# Editing an antibody Fv against Mdm35

Our target was mitochondrial distribution and morphology protein 35 (Mdm35), from Ascomycota.

Target sequence: MSASLAPECNEVKERYDTCFLKWYSEKYLRGVGADNNECADLFKSYQKCLTVAIKERGIDKLDGT

Starting Fv, with its heavy chain (HC) and light chain (LC) each numbered sequentially: VH: QVQLVQSGAEVKKPGSSVKVSCKASGGRVRLLVISWVRQAPGQGLEWMGWIVGVTGATNYAQKFQGRVIITADESSNTAYMELNSLKSEDTAVYYCAKPEFIPDPKLGHYVPVGFDIWGQGTMVTVSS VL: DIVLTQTPLSLPVSLGDQASISCRSSQSLVDSFGSNDLHWYLQKPGQSPKLLIYKGSNRFSGVPDRFSGSGSGTDFTLKISRVEAEDLGVYFCSQDIVLSPPTFGAGTKLELK

Computed backbone of the complex, before any changes:
């Protein structure tokens, strides 16, 4: 797993990565269960953290919009 | 960025064993899937198996089942591949490699992509 | 096991040429999400492989846009629009479809004439 672009999101990323890899190992690679509902809230939290962190750094402002 | 650094070259006799290390940095081996892939001289790549760090789950290619052991040690941040009962045809460069996982917003989870980071390789020579 | 057949096995070029490499799979590589689980790597002499193209057609981060991947199902192509010296080496296709062991093509050596 790549490190987060924003260090403040590393804790939520680790929670998601742990959940995902358990599901990946126990379900996906065994051909059982296509959906990953059990990690969905953590995925959303991680993506939201990244969105906030990118705005706070001004990266989207530097795109000239 | 994750880096994978492997142990040095080894010269072995037939019938012996080798254990190659793969030390991770810039990331925790617990949060990685580590595959082992070998390449005999002048030959292509051959997948040997993987380990999922967080669960310790392994899967081995049928060819190596019973001869290969893949482990991961969180305290040293290192994965290992042990190949037993060595034969001259086991002479190869052995790589550890990890897949990248990228978010897919439509699916709402990561999807795997190919092996984005490879170790530098470990030459294992088996000769009498 | 899924067999990947690459052609040609050797591809002599001059710098600036277009190069095209084929990978054919013994079975479909379309996964349950509709993606092609085929990837392309370059191995330069004395180096480990580097990922170029993932999921059939997506350039990996930092890969120049002269590299492109196309195809689906069983037939895939890697193209280099203008070969540079740093592109020389061996190209591998690889598949990682679920429930089969990952496998690799035999490689295509891109070399100077």

All structures here were modeled, and every effect on binding is an estimate that no experiment has checked.

## The HC loops along the target's helices

We began with HC R28P + L31R. In the starting design, our first template, HC R28 formed a salt bridge with target E14, and HC L31 lay against target E14 and L21. Predicted affinity fell. The proline made no lasting contact, and although the new arginine took over the salt bridge, it did not touch L21. The pair had apparently moved a charge while giving up a hydrophobic contact.

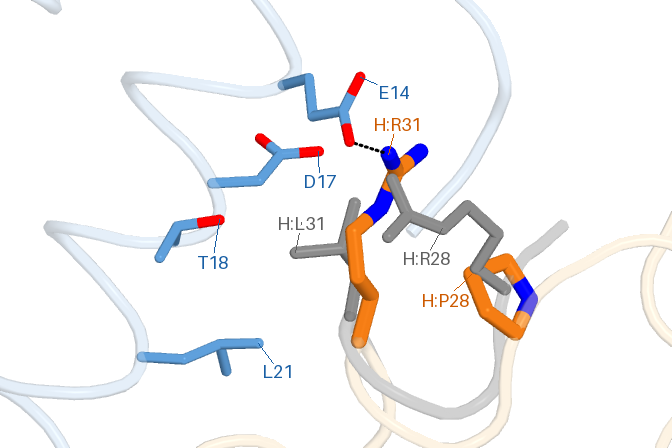
HC R28P + L31R near target E14 and L21, with old side chains in gray, new ones in orange and target residues in blue. Throughout, dashed lines are the polar contacts of just the one model drawn; the text goes by what most predictions agree on, which may be fewer bonds.

Next came HC F101L + Y110A, both in CDR-H3. HC F101 rested on target M1, F20, L21 and Y24. HC Y110 touched target M1, Y16, D17 and F20, with a hydrogen bond to D17 and a backbone hydrogen bond to Y16. Predicted binding was far weaker. The model no longer settled on a reliable arrangement, so there were no new contacts to read. Removing two large rings probably stripped out much of the buried surface.

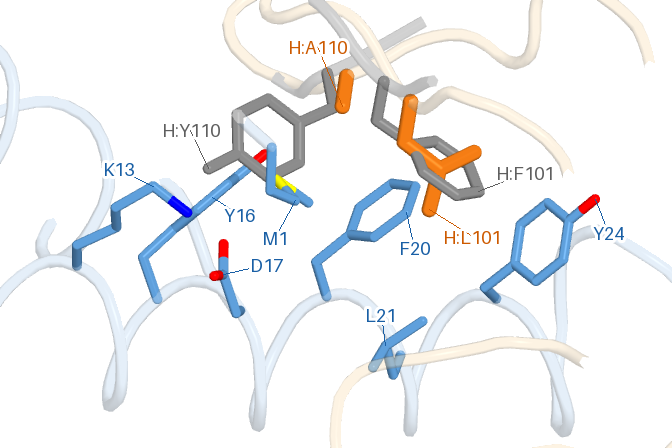
HC F101L + Y110A beside target Y16, D17, F20, L21 and Y24.

Step 3 combined HC L31R + V33I, replacing the leucine on target E14 and L21 and a valine on target Y24. Predicted affinity was lower. This time the arginine hydrogen-bonded to target T18, and the isoleucine reached both L21 and Y24. In CDR-H2, however, HC V54 lost target K22 and HC T55 lost its hydrogen bond to target S25. The bulkier pair may have nudged the helix away from that loop.

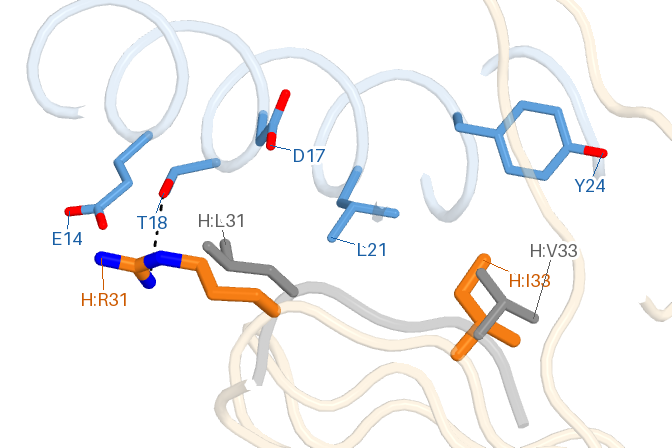
HC L31R + V33I with target E14, T18, L21 and Y24.

Step 4 was a single edit, HC P103K, at a proline that leaned on target F43. It was computed to be unfavorable. The lysine still touched F43, and there were new contacts from HC Y110 to F43 and from HC P112 to target Y24 and Y28. But HC Y110 lost its hydrogen bonds to target Y16 and D17. A long, charged side chain here seemed to shift the loop at the expense of those bonds.

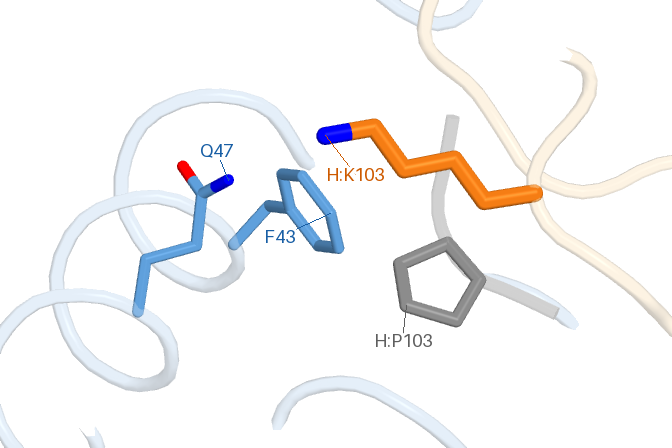
HC P103K near target F43 and Q47.

In step 5, HC A57L + P103I changed an alanine that only grazed target S25, along with that same proline on target F43. Predicted affinity held roughly steady, so the template stayed. The leucine met target S25 and E26, the isoleucine kept F43, and HC L31 gained a backbone hydrogen bond with target M1. Leucine may have had little to gain from such polar neighbors.

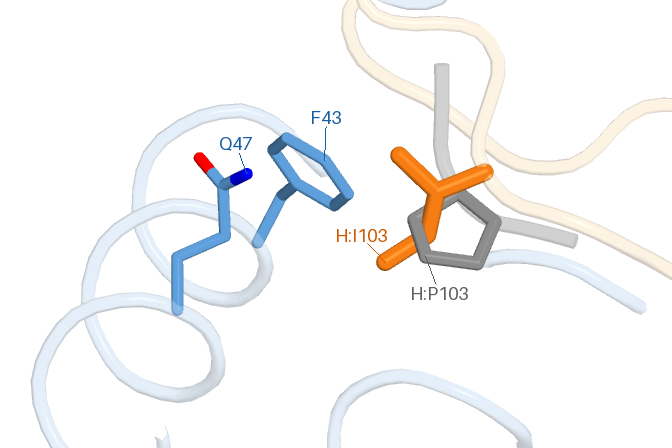
HC P103I beside target F43 and Q47.

## The target's A34–N36 loop and the aromatic patch

Step 6 brought HC I102L + H109Q. The isoleucine had no stable partner on the target, and the histidine lay against target N36. Predicted affinity rose, and this became the template. HC L102 still made no lasting contact, while HC Q109 stayed against N36 and hydrogen-bonded to the backbone of target A34 and N36. A flexible amide suits exposed loop backbone, making glutamine the likelier contributor, although neither edit was tried alone.

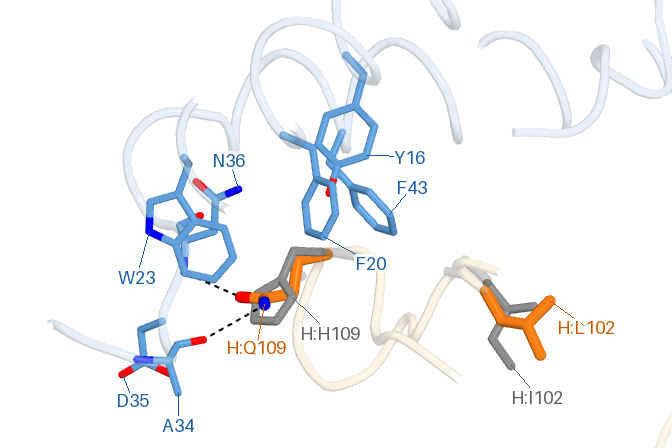
HC I102L + H109Q with target A34, D35 and N36.

We then came to HC F101Y + P112Q. In this template HC F101 covered target F20, L21 and Y24, and HC P112 also touched Y24. Predicted binding was weaker. The glutamine hydrogen-bonded to Y24, but the tyrosine no longer reached L21. Elsewhere, HC V33 slipped off Y24, HC T55 packed less against target S25, and HC Q109 lost its bond to target A34. Two more polar side chains probably fitted this largely hydrophobic patch less well.

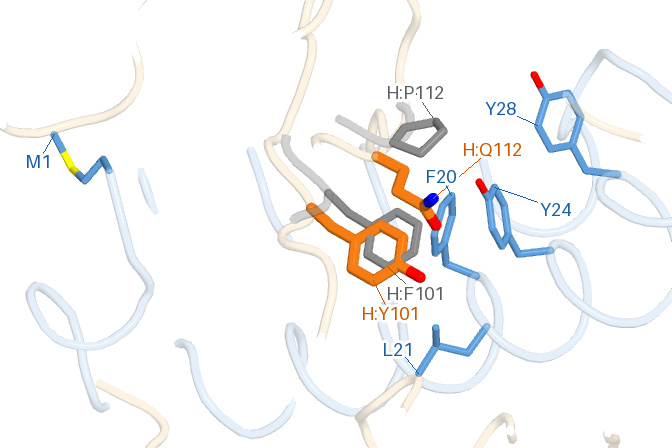
HC F101Y + P112Q near target F20, L21 and Y24.

Step 8 moved to CDR-L1 with LC F33H, at a phenylalanine that now sat against target A34. The edit was computed to be favorable and joined the template. Histidine kept the A34 contact and added a hydrogen bond to target D35. Because this was a lone edit, the lesson was fairly direct: a ring that also offered a hydrogen bond appeared to suit this polar loop better than a purely hydrophobic one.

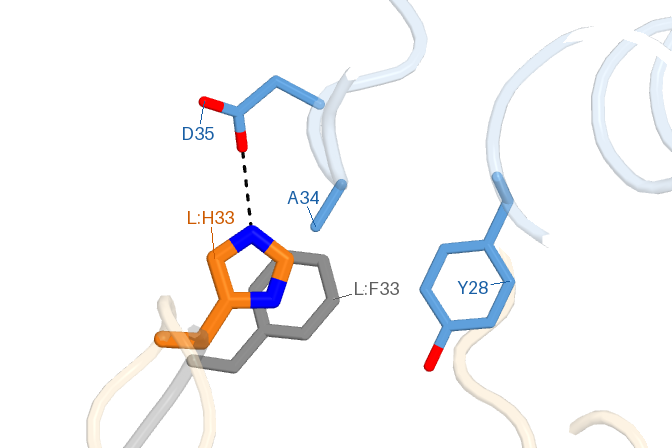
LC F33H with target Y28, A34 and D35.

## CDR-H3 and its surroundings

Step 9 paired HC P103I + LC G56A. The proline touched target F43, and the glycine, in CDR-L2, had no regular contact with the target. Predicted binding was essentially unchanged, and neither edit was kept. Isoleucine took the proline's place on F43 and the alanine found no partner, so the interface presumably saw little difference.

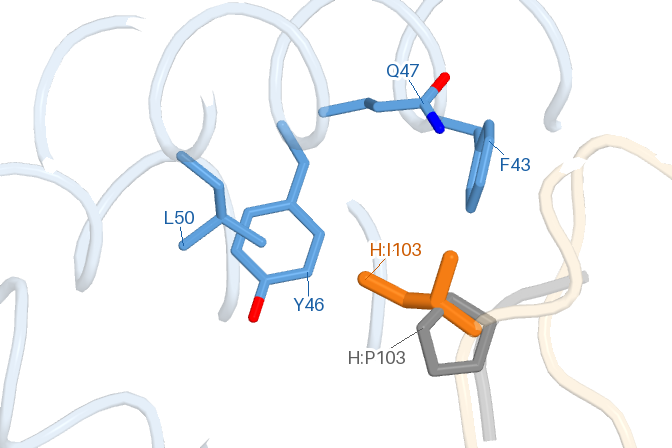
HC P103I among target F43, Y46, Q47 and L50.

In step 10 the edits were HC L31Y + D104Y, at the leucine on target E14 and L21 and an aspartate that just brushed target F43. Predicted affinity fell. HC Y31 touched only E14, and HC Y104 came no closer to engaging F43. Like arginine before it, tyrosine at HC 31 missed L21, which hinted that leucine fitted better, though each replacement had come with a second edit.

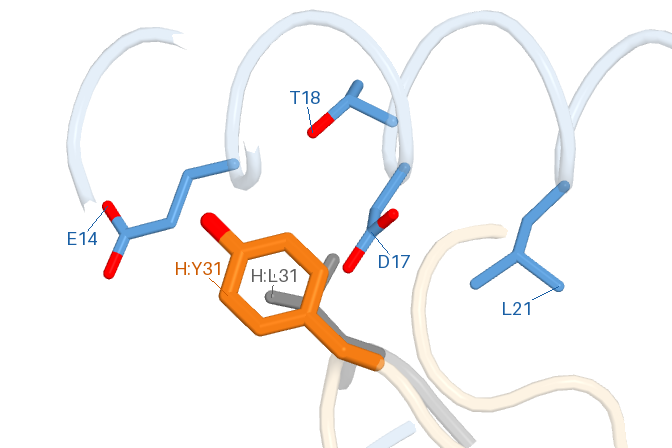
HC L31Y near target E14 and L21.

Step 11 introduced two charges, HC Y110R + P112D. The tyrosine touched target M1, Y16, D17 and F20 and was hydrogen-bonded to Y16 and D17, while the proline lay on target Y24. The pair was computed to be unfavorable. Arginine kept the backbone bond to Y16 and formed a salt bridge with D17, but it lost M1 and sat near the positive charge of target K13. Aspartate hydrogen-bonded to Y24. Repulsion, together with the cost of taking charges out of water, could have outweighed the new bonds.

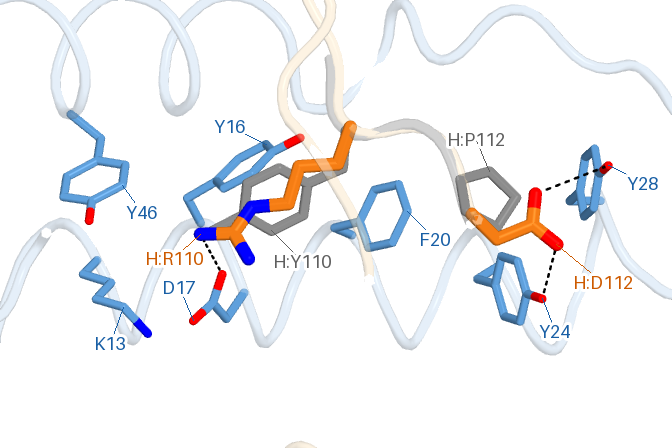
HC Y110R + P112D with target K13, Y16, D17, F20 and Y24.

Step 12 took HC P103I by itself, again replacing the proline on target F43. Predicted affinity hardly moved, and the proline stayed. Isoleucine maintained that contact, and HC Y110 picked up target Y46. Set beside the lysine in step 4, this suggested that the position accepted a nonpolar side chain but gained nothing from a larger one.

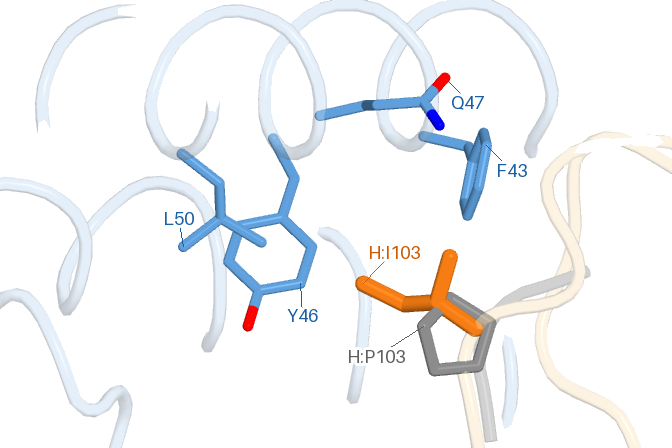
HC P103I beside target F43 and Y46.

Step 13 was HC P105L, at a proline with no persistent target contact. Predicted binding remained about the same, and so did the template. The leucine did reach target F43 and Q47, but that added contact may have been too peripheral to matter by itself.

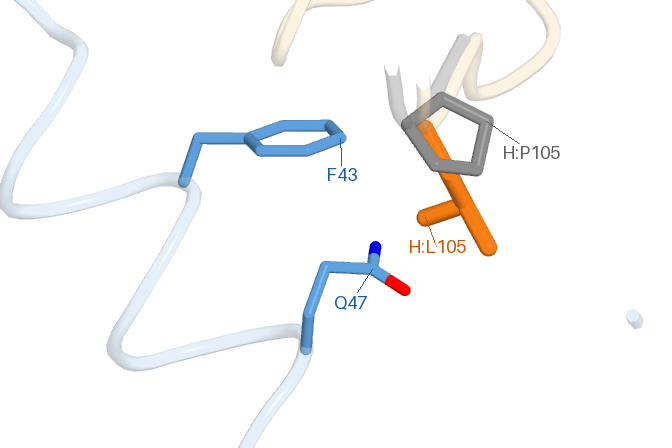
HC P105L with target F43 and Q47.

Step 14 combined HC P99L + P105L, replacing two prolines that both lacked a regular target partner. Predicted binding was stronger, and both edits entered the template. HC L105 again met target F43 and Q47, and HC L99 settled against target Y24. Meanwhile HC L31 lost target L21, HC V33 lost Y24, and HC V54 lost target K22. Since P105L alone had made little difference, the gain probably depended on P99L, by itself or through the pairing. Leucine plausibly made a better partner for the Y24 ring than the valine had.

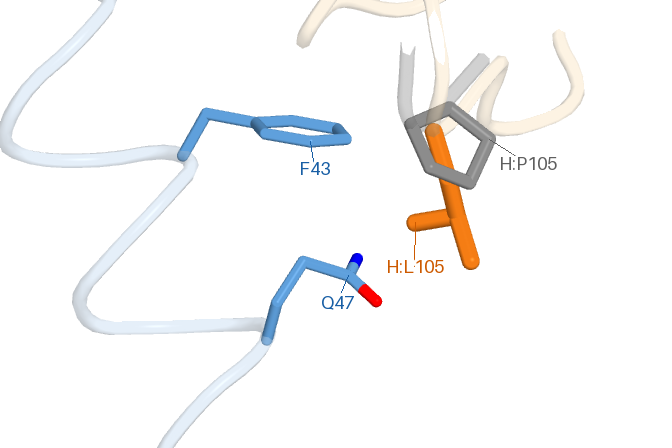
HC P105L near target F43 and Q47.

## The loop contacts and the F20–Y24 surface revisited

Step 15 was HC Q109H + LC H33N. HC Q109 was bonded to the backbone of target A34 and N36. LC H33 lay against A34 and, in this template, was bonded to both its backbone and target D35. Predicted affinity fell sharply. The restored HC histidine touched target F20 and N36 without those hydrogen bonds, and the shorter LC asparagine made no stable contact. HC V54 regained target K22, and HC F101 and Y110 regained target M1, but this apparently could not make up for releasing the loop from both sides.

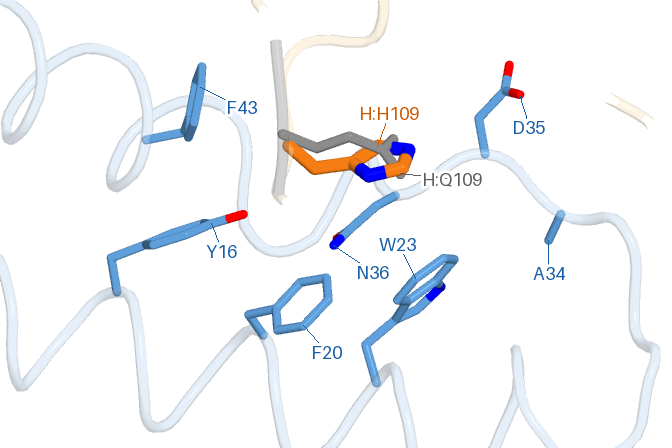
HC Q109H with target F20, A34 and N36.

With HC F101Y + P112I, step 16 changed the phenylalanine on target F20, L21 and Y24 and a proline that by now only skimmed target Y24 and Y28. Predicted affinity was lower. Isoleucine lay against F20 and Y24, while tyrosine touched target M1, F20 and L21 but left Y24. LC H33 also lost its bond to the backbone of target A34. As in step 7, tyrosine covered only part of phenylalanine's patch, though the edit at HC 112 may have shared the blame.

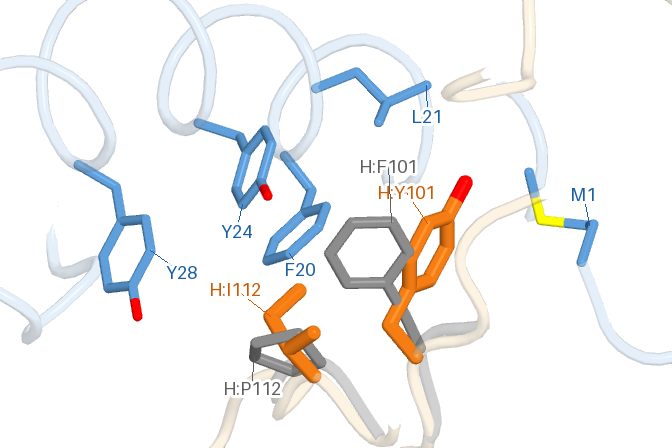
HC F101Y + P112I among target M1, F20, L21 and Y24.

Step 17 changed that same phenylalanine on target F20, L21 and Y24 alone, as HC F101N. Predicted binding was much weaker. Asparagine retained only F20, and LC H33 again lost its backbone bond to target A34, while HC V33 and V54 regained target Y24 and K22. A small polar amide most likely could not fill the hydrophobic space left by the ring.

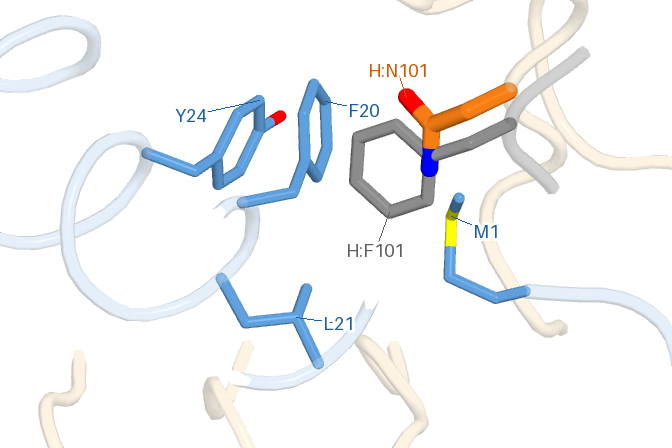
HC F101N beside target F20, L21 and Y24.

## What the target asked of a binder

The best design overall was the template from step 14, carrying HC P99L + I102L + P105L + H109Q and LC F33H. Its interface was modeled with confidence, and its predicted affinity was far higher than that of the starting Fv.

Its sequence was: VH: QVQLVQSGAEVKKPGSSVKVSCKASGGRVRLLVISWVRQAPGQGLEWMGWIVGVTGATNYAQKFQGRVIITADESSNTAYMELNSLKSEDTAVYYCAKLEFLPDLKLGQYVPVGFDIWGQGTMVTVSS VL: DIVLTQTPLSLPVSLGDQASISCRSSQSLVDSHGSNDLHWYLQKPGQSPKLLIYKGSNRFSGVPDRFSGSGSGTDFTLKISRVEAEDLGVYFCSQDIVLSPPTFGAGTKLELK

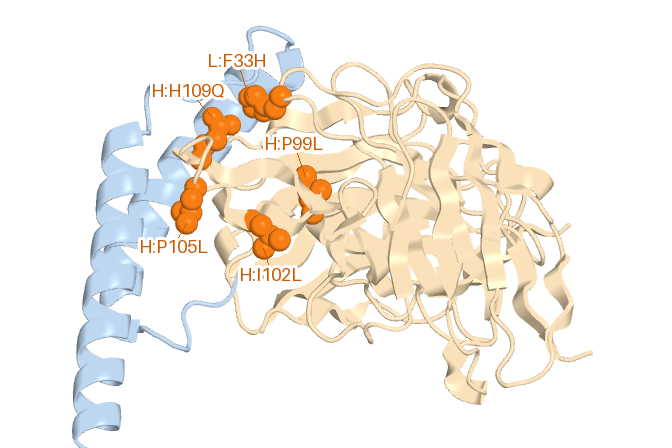
The whole final complex, with the target in pale blue, the binder in pale orange and the side chains that differ from the start as orange spheres.

The predictions favored a hydrophobic center on target F20, L21 and Y24, with phenylalanine at HC 101 and leucine at HC 99. Beside it, they favored tyrosine at HC 110, combining a ring against target F20 with hydrogen bonds to Y16 and D17. At the target's A34–N36 loop they favored polar side chains able to reach it: glutamine at HC 109 and histidine at LC 33.

Around these, HC R28 and L31 met target E14, CDR-H2 lay along target L21, K22, S25 and L29, and LC V98 and L99 touched target Y28, R30 and G31. Near target F43, proline or isoleucine served equally well at HC 103, and extra nonpolar contact alone brought no clear predicted gain.

The predictions argued against a small polar residue at HC 101, lysine at HC 103, and losing the hydrogen bonds to the target loop. Less firmly, because these came only in paired edits, they argued against tyrosine at HC 101, arginine or tyrosine at HC 31, and replacing HC Y110 or P112. On this target, a new contact was worth judging together with whatever it displaced.